# Shaping a minibinder against a LamB/YcsF protein

The target was the lactam utilization protein LamB/YcsF from Teredinibacter turnerae, or possibly one domain of it. The binding site spanned a helix bearing histidines and small nonpolar residues, neighboring strands with aromatic side chains, and a largely polar patch near the amino terminus in the folded protein.

Target sequence: MVKLNCDLGEGLDALDAQVMPFLQMANIACGAHAGNPERLKKSLELAKAHAVTCGAHPGYPDRDNMGRQSLALSESALTDTLLSQLTLFQNLCRETATTMAYIKPHGALYNDMMCDLHLFARVVKILASHCPSIPVLIQAMPSNHEHVHIAAQLGQTLWFEGFADRAYAPSGRLEPRSKPGAVHTDIGTIVKQARELTENGRVQATNGNWIELQVDTLCVHSDTQNALTAVKQLHHYLDTQSEGPRV

The binder was a 70-residue miniprotein that met this surface with two helices.

Starting sequence: DDDDEDDEEDEFILRFFRLQIAQFKRQYPNRKKRLRKSNKRWLRKILEFFRKHGPSEAVIREIERLIDDL

Backbone model:
Amino acid sequence: MVKLNCDLGEGLDALDAQVMPFLQMANIACGAHAGNPERLKKSLELAKAHAVTCGAHPGYPDRDNMGRQSLALSESALTDTLLSQLTLFQNLCRETATTMAYIKPHGALYNDMMCDLHLFARVVKILASHCPSIPVLIQAMPSNHEHVHIAAQLGQTLWFEGFADRAYAPSGRLEPRSKPGAVHTDIGTIVKQARELTENGRVQATNGNWIELQVDTLCVHSDTQNALTAVKQLHHYLDTQSEGPRV
Amino acid sequence: DDDDEDDEEDEFILRFFRLQIAQFKRQYPNRKKRLRKSNKRWLRKILEFFRKHGPSEAVIREIERLIDDL
Repeated sequence: MVKLNCDLGEGLDALDAQVMPFLQMANIACGAHAGNPERLKKSLELAKAHAVTCGAHPGYPDRDNMGRQSLALSESALTDTLLSQLTLFQNLCRETATTMAYIKPHGALYNDMMCDLHLFARVVKILASHCPSIPVLIQAMPSNHEHVHIAAQLGQTLWFEGFADRAYAPSGRLEPRSKPGAVHTDIGTIVKQARELTENGRVQATNGNWIELQVDTLCVHSDTQNALTAVKQLHHYLDTQSEGPRV
Repeated sequence: DDDDEDDEEDEFILRFFRLQIAQFKRQYPNRKKRLRKSNKRWLRKILEFFRKHGPSEAVIREIERLIDDL
């Protein structure tokens, strides 16, 4: 069934503890854009206590902007920052008897990969070489056939993510956070969008058109008003869906 | 060897379609009208992109059979 994921380990420790029981997948900051080794270890222990699958959440090394501004990194700088973050995560997985089950890039790195196939290929090549057999979670988009083609040639498994709490532009990209209406805060809207993504393989764009998307997981963000309520409602919806239709 | 890499690439491509089709089959069998059609269109778009630049004819035919059976 479709799994619920959320970004964690970014400095909201009390909220992290409240949302973790309702997640299937936890994207945990690796210390470059947010977090540190102590917080990362606590997040892994918290996920383990709730049987939540752990993923590394590496980003650009720009703490001041939370990894949300693009950086023009050289090939070597990109390799170094990705590998240092993943090595830290894997070391702490060993210490906590947890597993790095997937990698989800963070923020601007995530978005840049979806906008630039050359960058996408470079990142995937680094990850496939250093972390073989570990899935990479990317945005579900109409253009995913291009990502699958590159990843298959490099032996990289992809997982596809939809967003329950973000508005979609007609292109299939997320509306920028700065644009009014870009973040859904109405619970009914969030649950309806989750239902369309999971049950119908589509999402309604801001112009009213439907975009076909295939998702393995739904993201919900903890940094919005009503975030805990949204997480609980999505958990309930997905749990009911996994039981199948009721007579 | 180059031949080994081509065989490996074919194997990865075939594995992608098998895993994805298995995932689609586990989702909501009783509610698969719109979703099933959407899944097939998505897989065929990916296969169409591969046909020009990718796997052997034998692998393509096997993938076509798998999609048709979805």

All structures and outcomes here were computed, and none was tested by experiment. Each mutant was compared with the parent sequence, meaning the best design up to that point, and its substitutions were carried forward only if it improved on that parent.

## Contacts along the two helices

The first mutant carried Q27V in binder helix 1, where the glutamine had grazed target V2 and V215. The substitution was computed to be unfavorable. Valine packed against target M1 and V2, so the contacts alone did not explain the result. Its branched side chain, which generally suits a helix less well than glutamine, may have contributed.

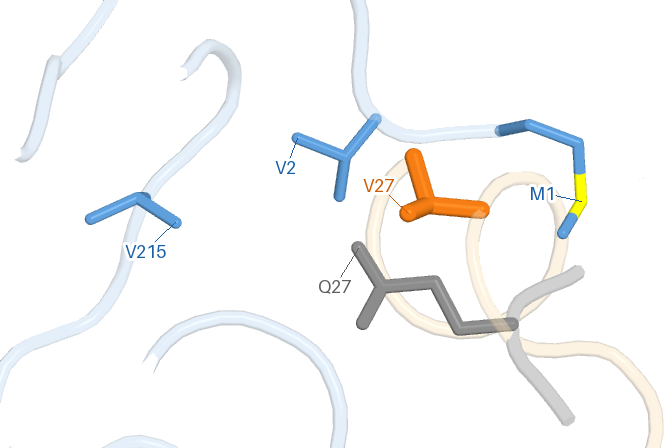
Q27V is shown with the old side chain in gray, the new one in orange, and target M1, V2 and V215 in blue. Throughout, dashed lines are the polar contacts of just the one model drawn; the text follows the consensus of the predictions, so the two can differ.

F16D and R41I were made together. Binder F16 had rested on target V148, while R41 in helix 2 had formed a salt bridge with target E212. The pair was computed to be strongly unfavorable, and no reliable bound arrangement emerged. Placing a charge against a nonpolar residue and removing an ion pair were both plausible causes, but their effects could not be separated.

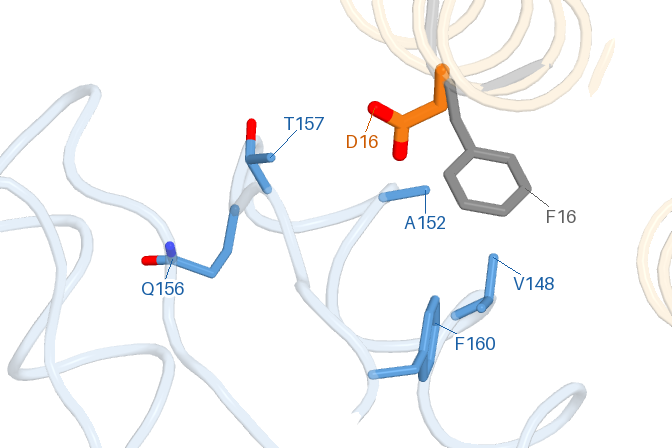
F16D is laid onto the parent's pose beside target V148, A152, Q156, T157 and F160.

L35K replaced a helix 2 leucine that lay against target E199 and N200. The computed effect was unfavorable. Lysine only skimmed E199 and its neighbors, and binder E9 lost its hydrogen bond and packing with target Q153. A nearby glutamate did not guarantee a salt bridge, and the flexible lysine apparently fitted less snugly than leucine.

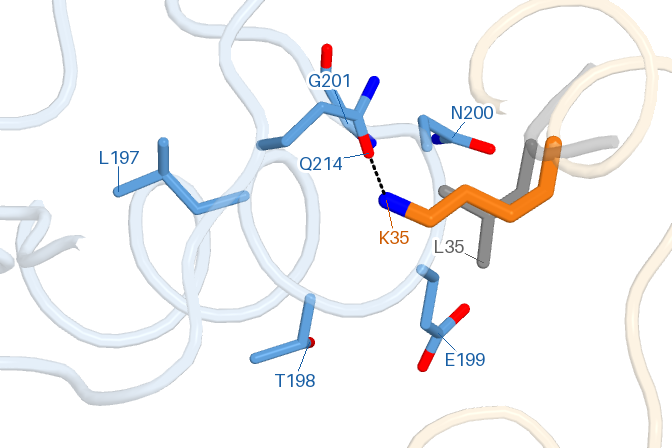
L35K is shown with target L197 through G201 and Q214.

K45E reversed the charge of a helix 2 lysine that had donated a hydrogen bond to the backbone of target P142 and packed against H145. This mutant was computed to be unfavorable. Glutamate made no lasting contact with the target, probably because it is shorter and cannot donate a hydrogen bond to a backbone carbonyl.

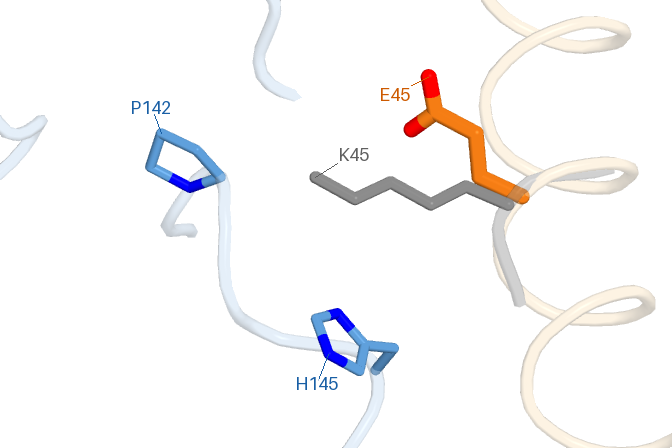
K45E appears beside target P142 and H145.

In helix 1, F24E was combined with R26H. The phenylalanine had leaned on target Q214, and the arginine had brushed target M1. The calculation found this combination highly unfavorable and could no longer place the binder with confidence. Exchanging a nonpolar packing residue for a carboxylate was a likely cause, although R26H could have shared the responsibility.

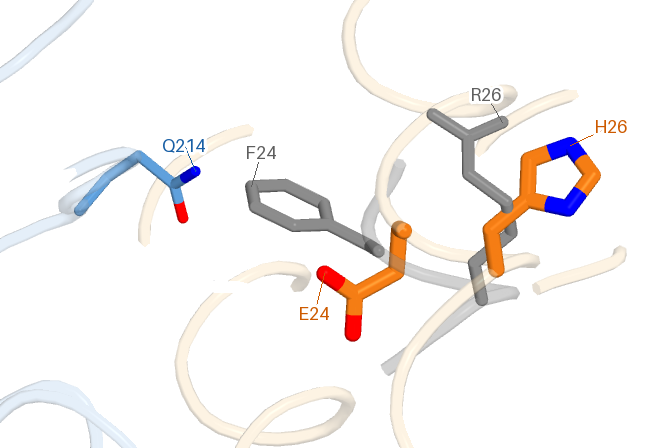
The F24E and R26H mutant is shown near target Q214.

E9T shortened a helix 1 side chain that had both packed against target Q153 and formed a hydrogen bond with it. The change was computed to be essentially neutral, so the parent sequence was retained. Threonine kept the packing without the hydrogen bond, suggesting that this bond added little.

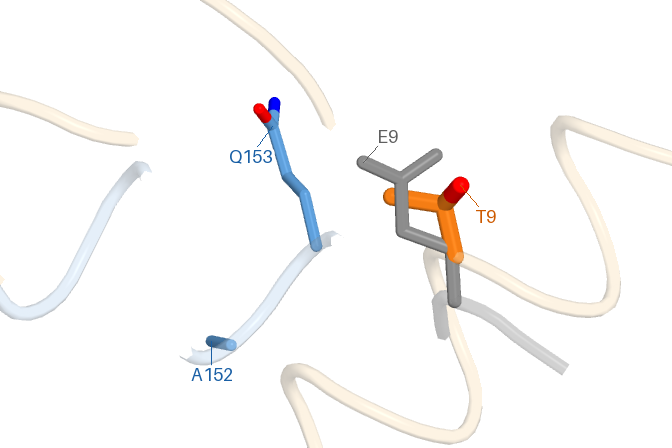
E9T is drawn with target A152 and Q153.

## The face of helix 2

W42L altered the middle of helix 2, where the tryptophan lay against target F160 and Q214. It was computed to be strongly unfavorable, and the prediction gave no dependable binding pose. Because the substitution was made alone, the loss could be assigned to this position. Leucine is also hydrophobic, so the site seemed to need the breadth or shape of the indole ring.

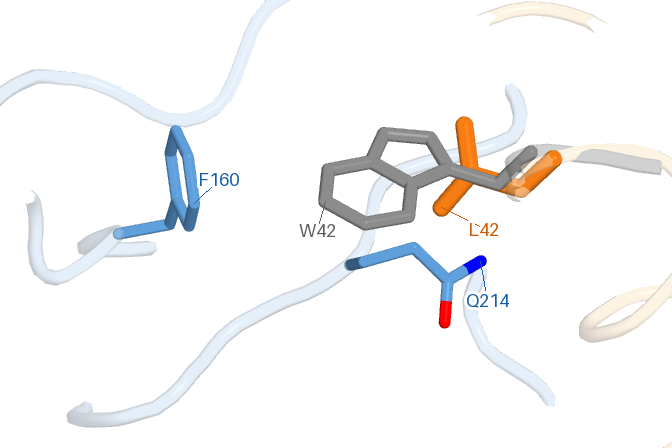
W42L is superimposed on the parent's pose next to target F160 and Q214.

L35I exchanged the binder leucine beside target E199 and N200 for its isomer. The computed outcome was unfavorable. Isoleucine retained both partners, but binder S38 lost its hydrogen bond to the backbone of target G201, and binder E9 lost its contacts with target Q153. Moving the branch closer to the main chain may have shifted how the helix sat.

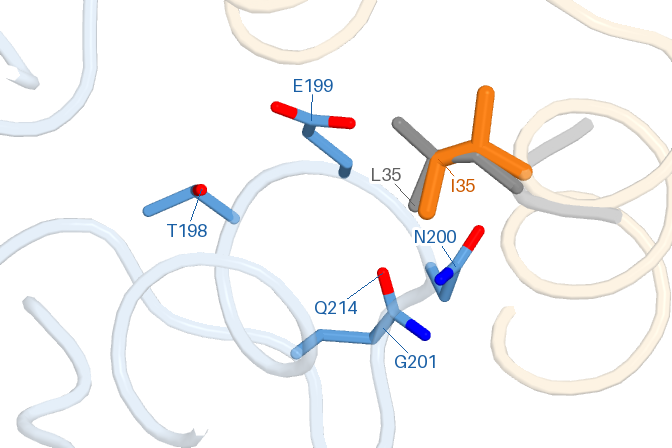
L35I appears with target T198 through G201 and Q214.

R34Y replaced a binder arginine that packed against target N200 and R202, with its positive charge close to that of R202. This substitution was computed to be unfavorable. Tyrosine kept only the N200 contact, and the bond from binder S38 to target G201 disappeared, although binder F12 gained packing on target A152 and Q153. The local losses apparently outweighed any relief of charge repulsion.

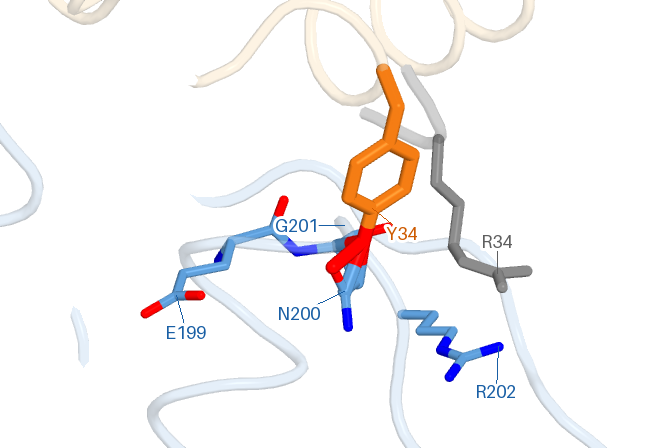
R34Y is shown alongside target E199, N200, G201 and R202.

Farther along helix 2, F50S removed a ring that had covered target V148, H149 and A152. The mutant was computed to be favorable and became the parent sequence. Serine scarcely reached H149, but binder F12 now packed on target A152, and binder Q27 on target V2. One interpretation was that the bulky ring had kept helix 1 from settling against the target. A residue could thus touch the target extensively and still be worth replacing.

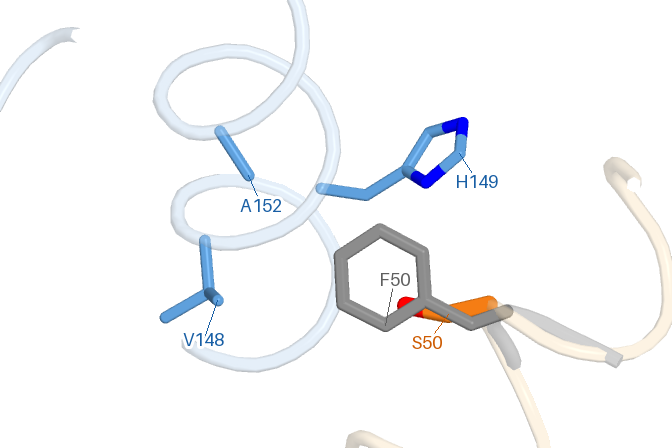
F50S is drawn opposite target V148, H149 and A152.

## Aromatic positions and their polar neighbors

The next mutant combined F16W and R26Y in helix 1, where F16 contacted target V148 and R26 only just reached target M1. Together they were computed to be unfavorable. Tryptophan still packed on V148 without gaining a new partner, and tyrosine made no persistent contact. The added bulk seemed to bring no benefit, though the cost could not be assigned to either substitution.

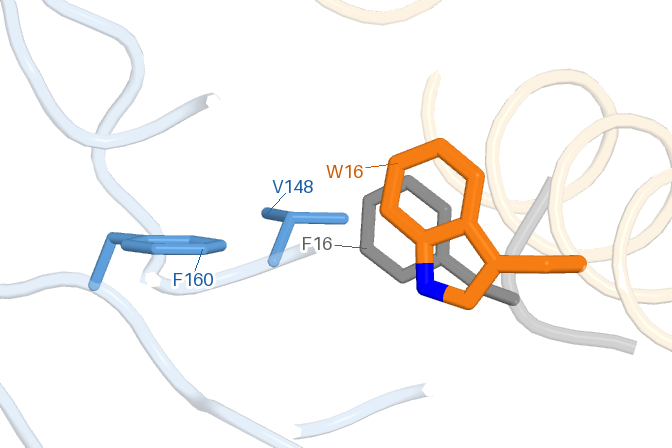
F16W appears beside target V148 and F160.

W42G was paired with K45Q. Binder W42 had packed against target F160 and Q214, while K45 had engaged target H145 and the backbone of P142. The computed result was severely unfavorable, with no well-defined complex. In light of W42L, losing the indole was probably enough to explain this, although glycine could also have loosened the helix and glutamine could have weakened the P142 contact.

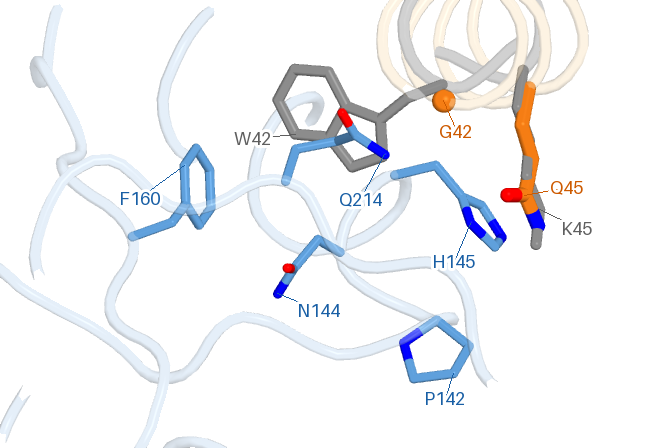
W42G and K45Q are shown with target P142, N144, H145, F160 and Q214.

N39Q lengthened a helix 2 amide that, in this parent, formed a hydrogen bond with target Q214. The substitution was computed to be favorable and joined F50S in the parent sequence. Glutamine made only light contact with Q214, so the contacts did not account for the gain. A possible explanation was that glutamine favors a helical conformation more than asparagine does.

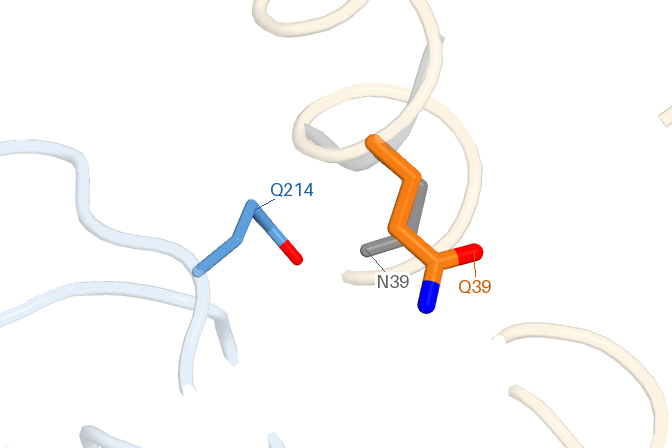
N39Q is drawn next to target Q214.

Q27V and L35K were then tested together. In this parent, binder Q27 packed on target M1 and V2 and shared a main-chain hydrogen bond with M1, while binder L35 still lay against target E199 and N200. The double mutant was computed to be strongly unfavorable, and its position on the target became uncertain. Each substitution had been unfavorable alone in the starting design, so their penalties may have compounded.

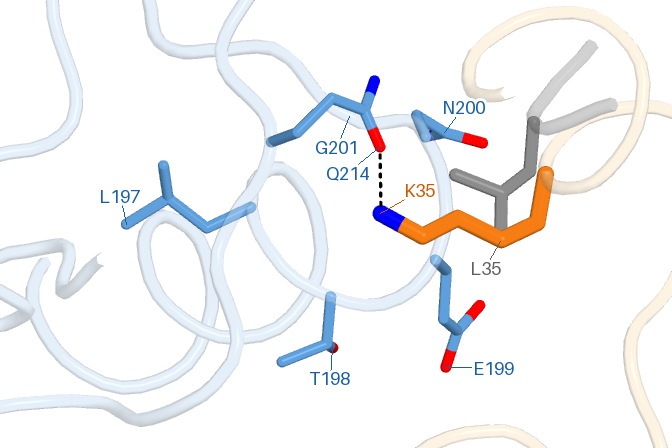
The L35K substitution of the double mutant appears with target L197 through G201 and Q214.

F16A and F24L reduced the helix 1 side chains that rested on target V148 and Q214, respectively. Their computed effect was about neutral, and neither was carried forward. Alanine packed on target A152, and leucine kept the Q214 contact. Binder Q23 and R26 gained hydrogen bonds to the target backbone at L158 and M1, and binder Y28 packed on target Q241. Meanwhile, binder F12 and Q27 lost their packing on target A152 and M1. These shifts may have balanced out. The rings were dispensable in this combination, which suggested that the earlier acidic mutants had suffered from their charge or their accompanying substitutions.

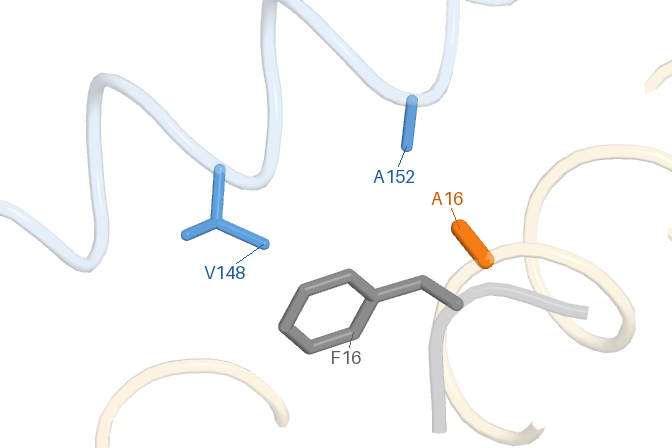
F16A is shown facing target V148 and A152.

## The target's strands and flanking surfaces

Q23R in helix 1 was combined with H53F in helix 2. The glutamine had made glancing contact with target D216, and the histidine had packed on target H149. This pair was computed to be favorable, and both substitutions entered the parent sequence. Arginine formed a salt bridge with D216, packed on target W159 and donated a hydrogen bond to the backbone of target L158, while phenylalanine kept the H149 contact.

Nearby, binder Q27 gained packing on D216, and binder Y28 moved its hydrogen bond from the backbone of target T198 to that of V215. Binder R34 ceased to pack on target R202. Arginine's reach and positive charge appeared well matched to a site offering a carboxylate, a carbonyl and an aromatic ring, but no mutant separated its contribution from that of H53F.

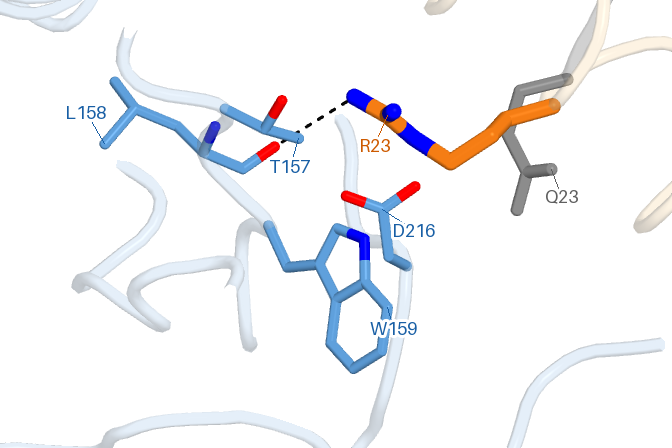
Q23R is drawn among target T157, L158, W159 and D216.

L19M and F49M placed a methionine in each helix. Binder L19 had lightly touched target T157, whereas F49 had spread across target H145, E146 and H149. The prediction for this mutant was unfavorable. M19 remained marginal, and M49 kept the histidine contacts but lost E146. Binder R34 regained its packing on target R202, while binder Q27 lost its packing on target D216. A flexible chain probably covered the target helix less well than a flat ring, although an effect of L19M could not be excluded.

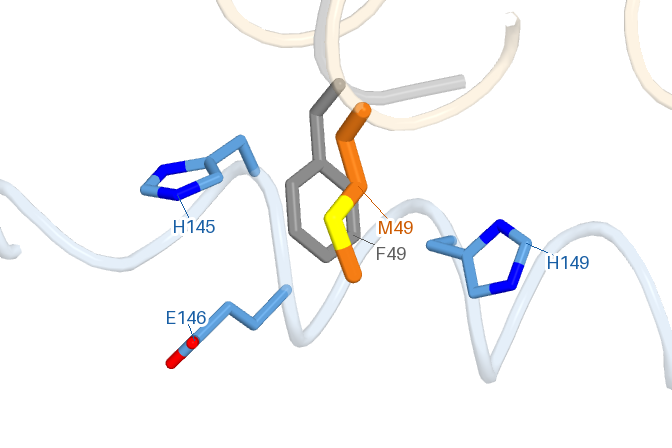
F49M appears against target H145, E146 and H149.

Q27V was also combined with S38R. Binder Q27 had packed on target M1 and D216 and shared a main-chain hydrogen bond with M1. Binder S38 had formed hydrogen bonds with target Q214 and the backbone of G201. The pair was computed to be highly unfavorable. Valine kept the main-chain bond and packed on M1 and V2. Arginine kept a bond to Q214 and spread over G201, E212, L213 and Q214, but lacked the bond to G201.

Binder F16, R23 and W42 gained packing on target A152, D216 and V148, respectively, while binder F24 lost its contact with Q214. The large arginine may have crowded a space suited to serine, adding to the penalty already seen for Q27V. More contact did not mean a better predicted interface.

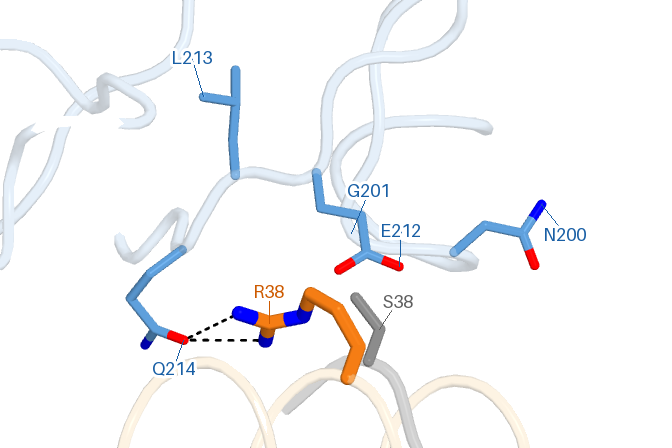
S38R is shown with target N200, G201, E212, L213 and Q214.

## The interface as a whole

The best design carried Q23R, N39Q, F50S and H53F. It was computed to be far more favorable than the starting design, and its interface was predicted with confidence.

Final sequence: DDDDEDDEEDEFILRFFRLQIARFKRQYPNRKKRLRKSQKRWLRKILEFSRKFGPSEAVIREIERLIDDL

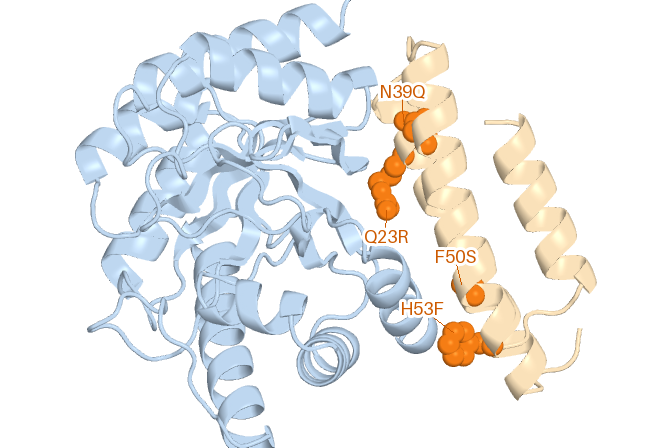
The final complex is shown with the target in pale blue, the binder in pale orange, and the side chains that differ from the start as orange spheres.

On helix 2, the predictions favored a large aromatic residue at position 42, where tryptophan met target F160 and Q214 and leucine was a very poor replacement. They also favored leucine at 35 against target E199 and N200, lysine at 45 reaching the backbone of target P142, and arginine over tyrosine at 34. Serine was preferred to phenylalanine at 50, and glutamine to asparagine at 39. Paired substitutions gave less direct support for a small hydrogen-bonding residue at 38, arginine at 41 opposite target E212, and phenylalanines at 49 and 53 around target H149.

On helix 1, the predictions favored glutamine at 27 beside the target's amino terminus and, together with F53, arginine at 23 facing target L158, W159 and D216. Positions 16 and 24 jointly accepted smaller nonpolar residues, and position 9 tolerated threonine. The changes to avoid in these models were shrinking W42, placing β-branched residues at 27 or 35, and introducing lysine at 35 or glutamate at 45. With less certainty, they also included acidic residues at 16 or 24 and a bulky side chain at 38.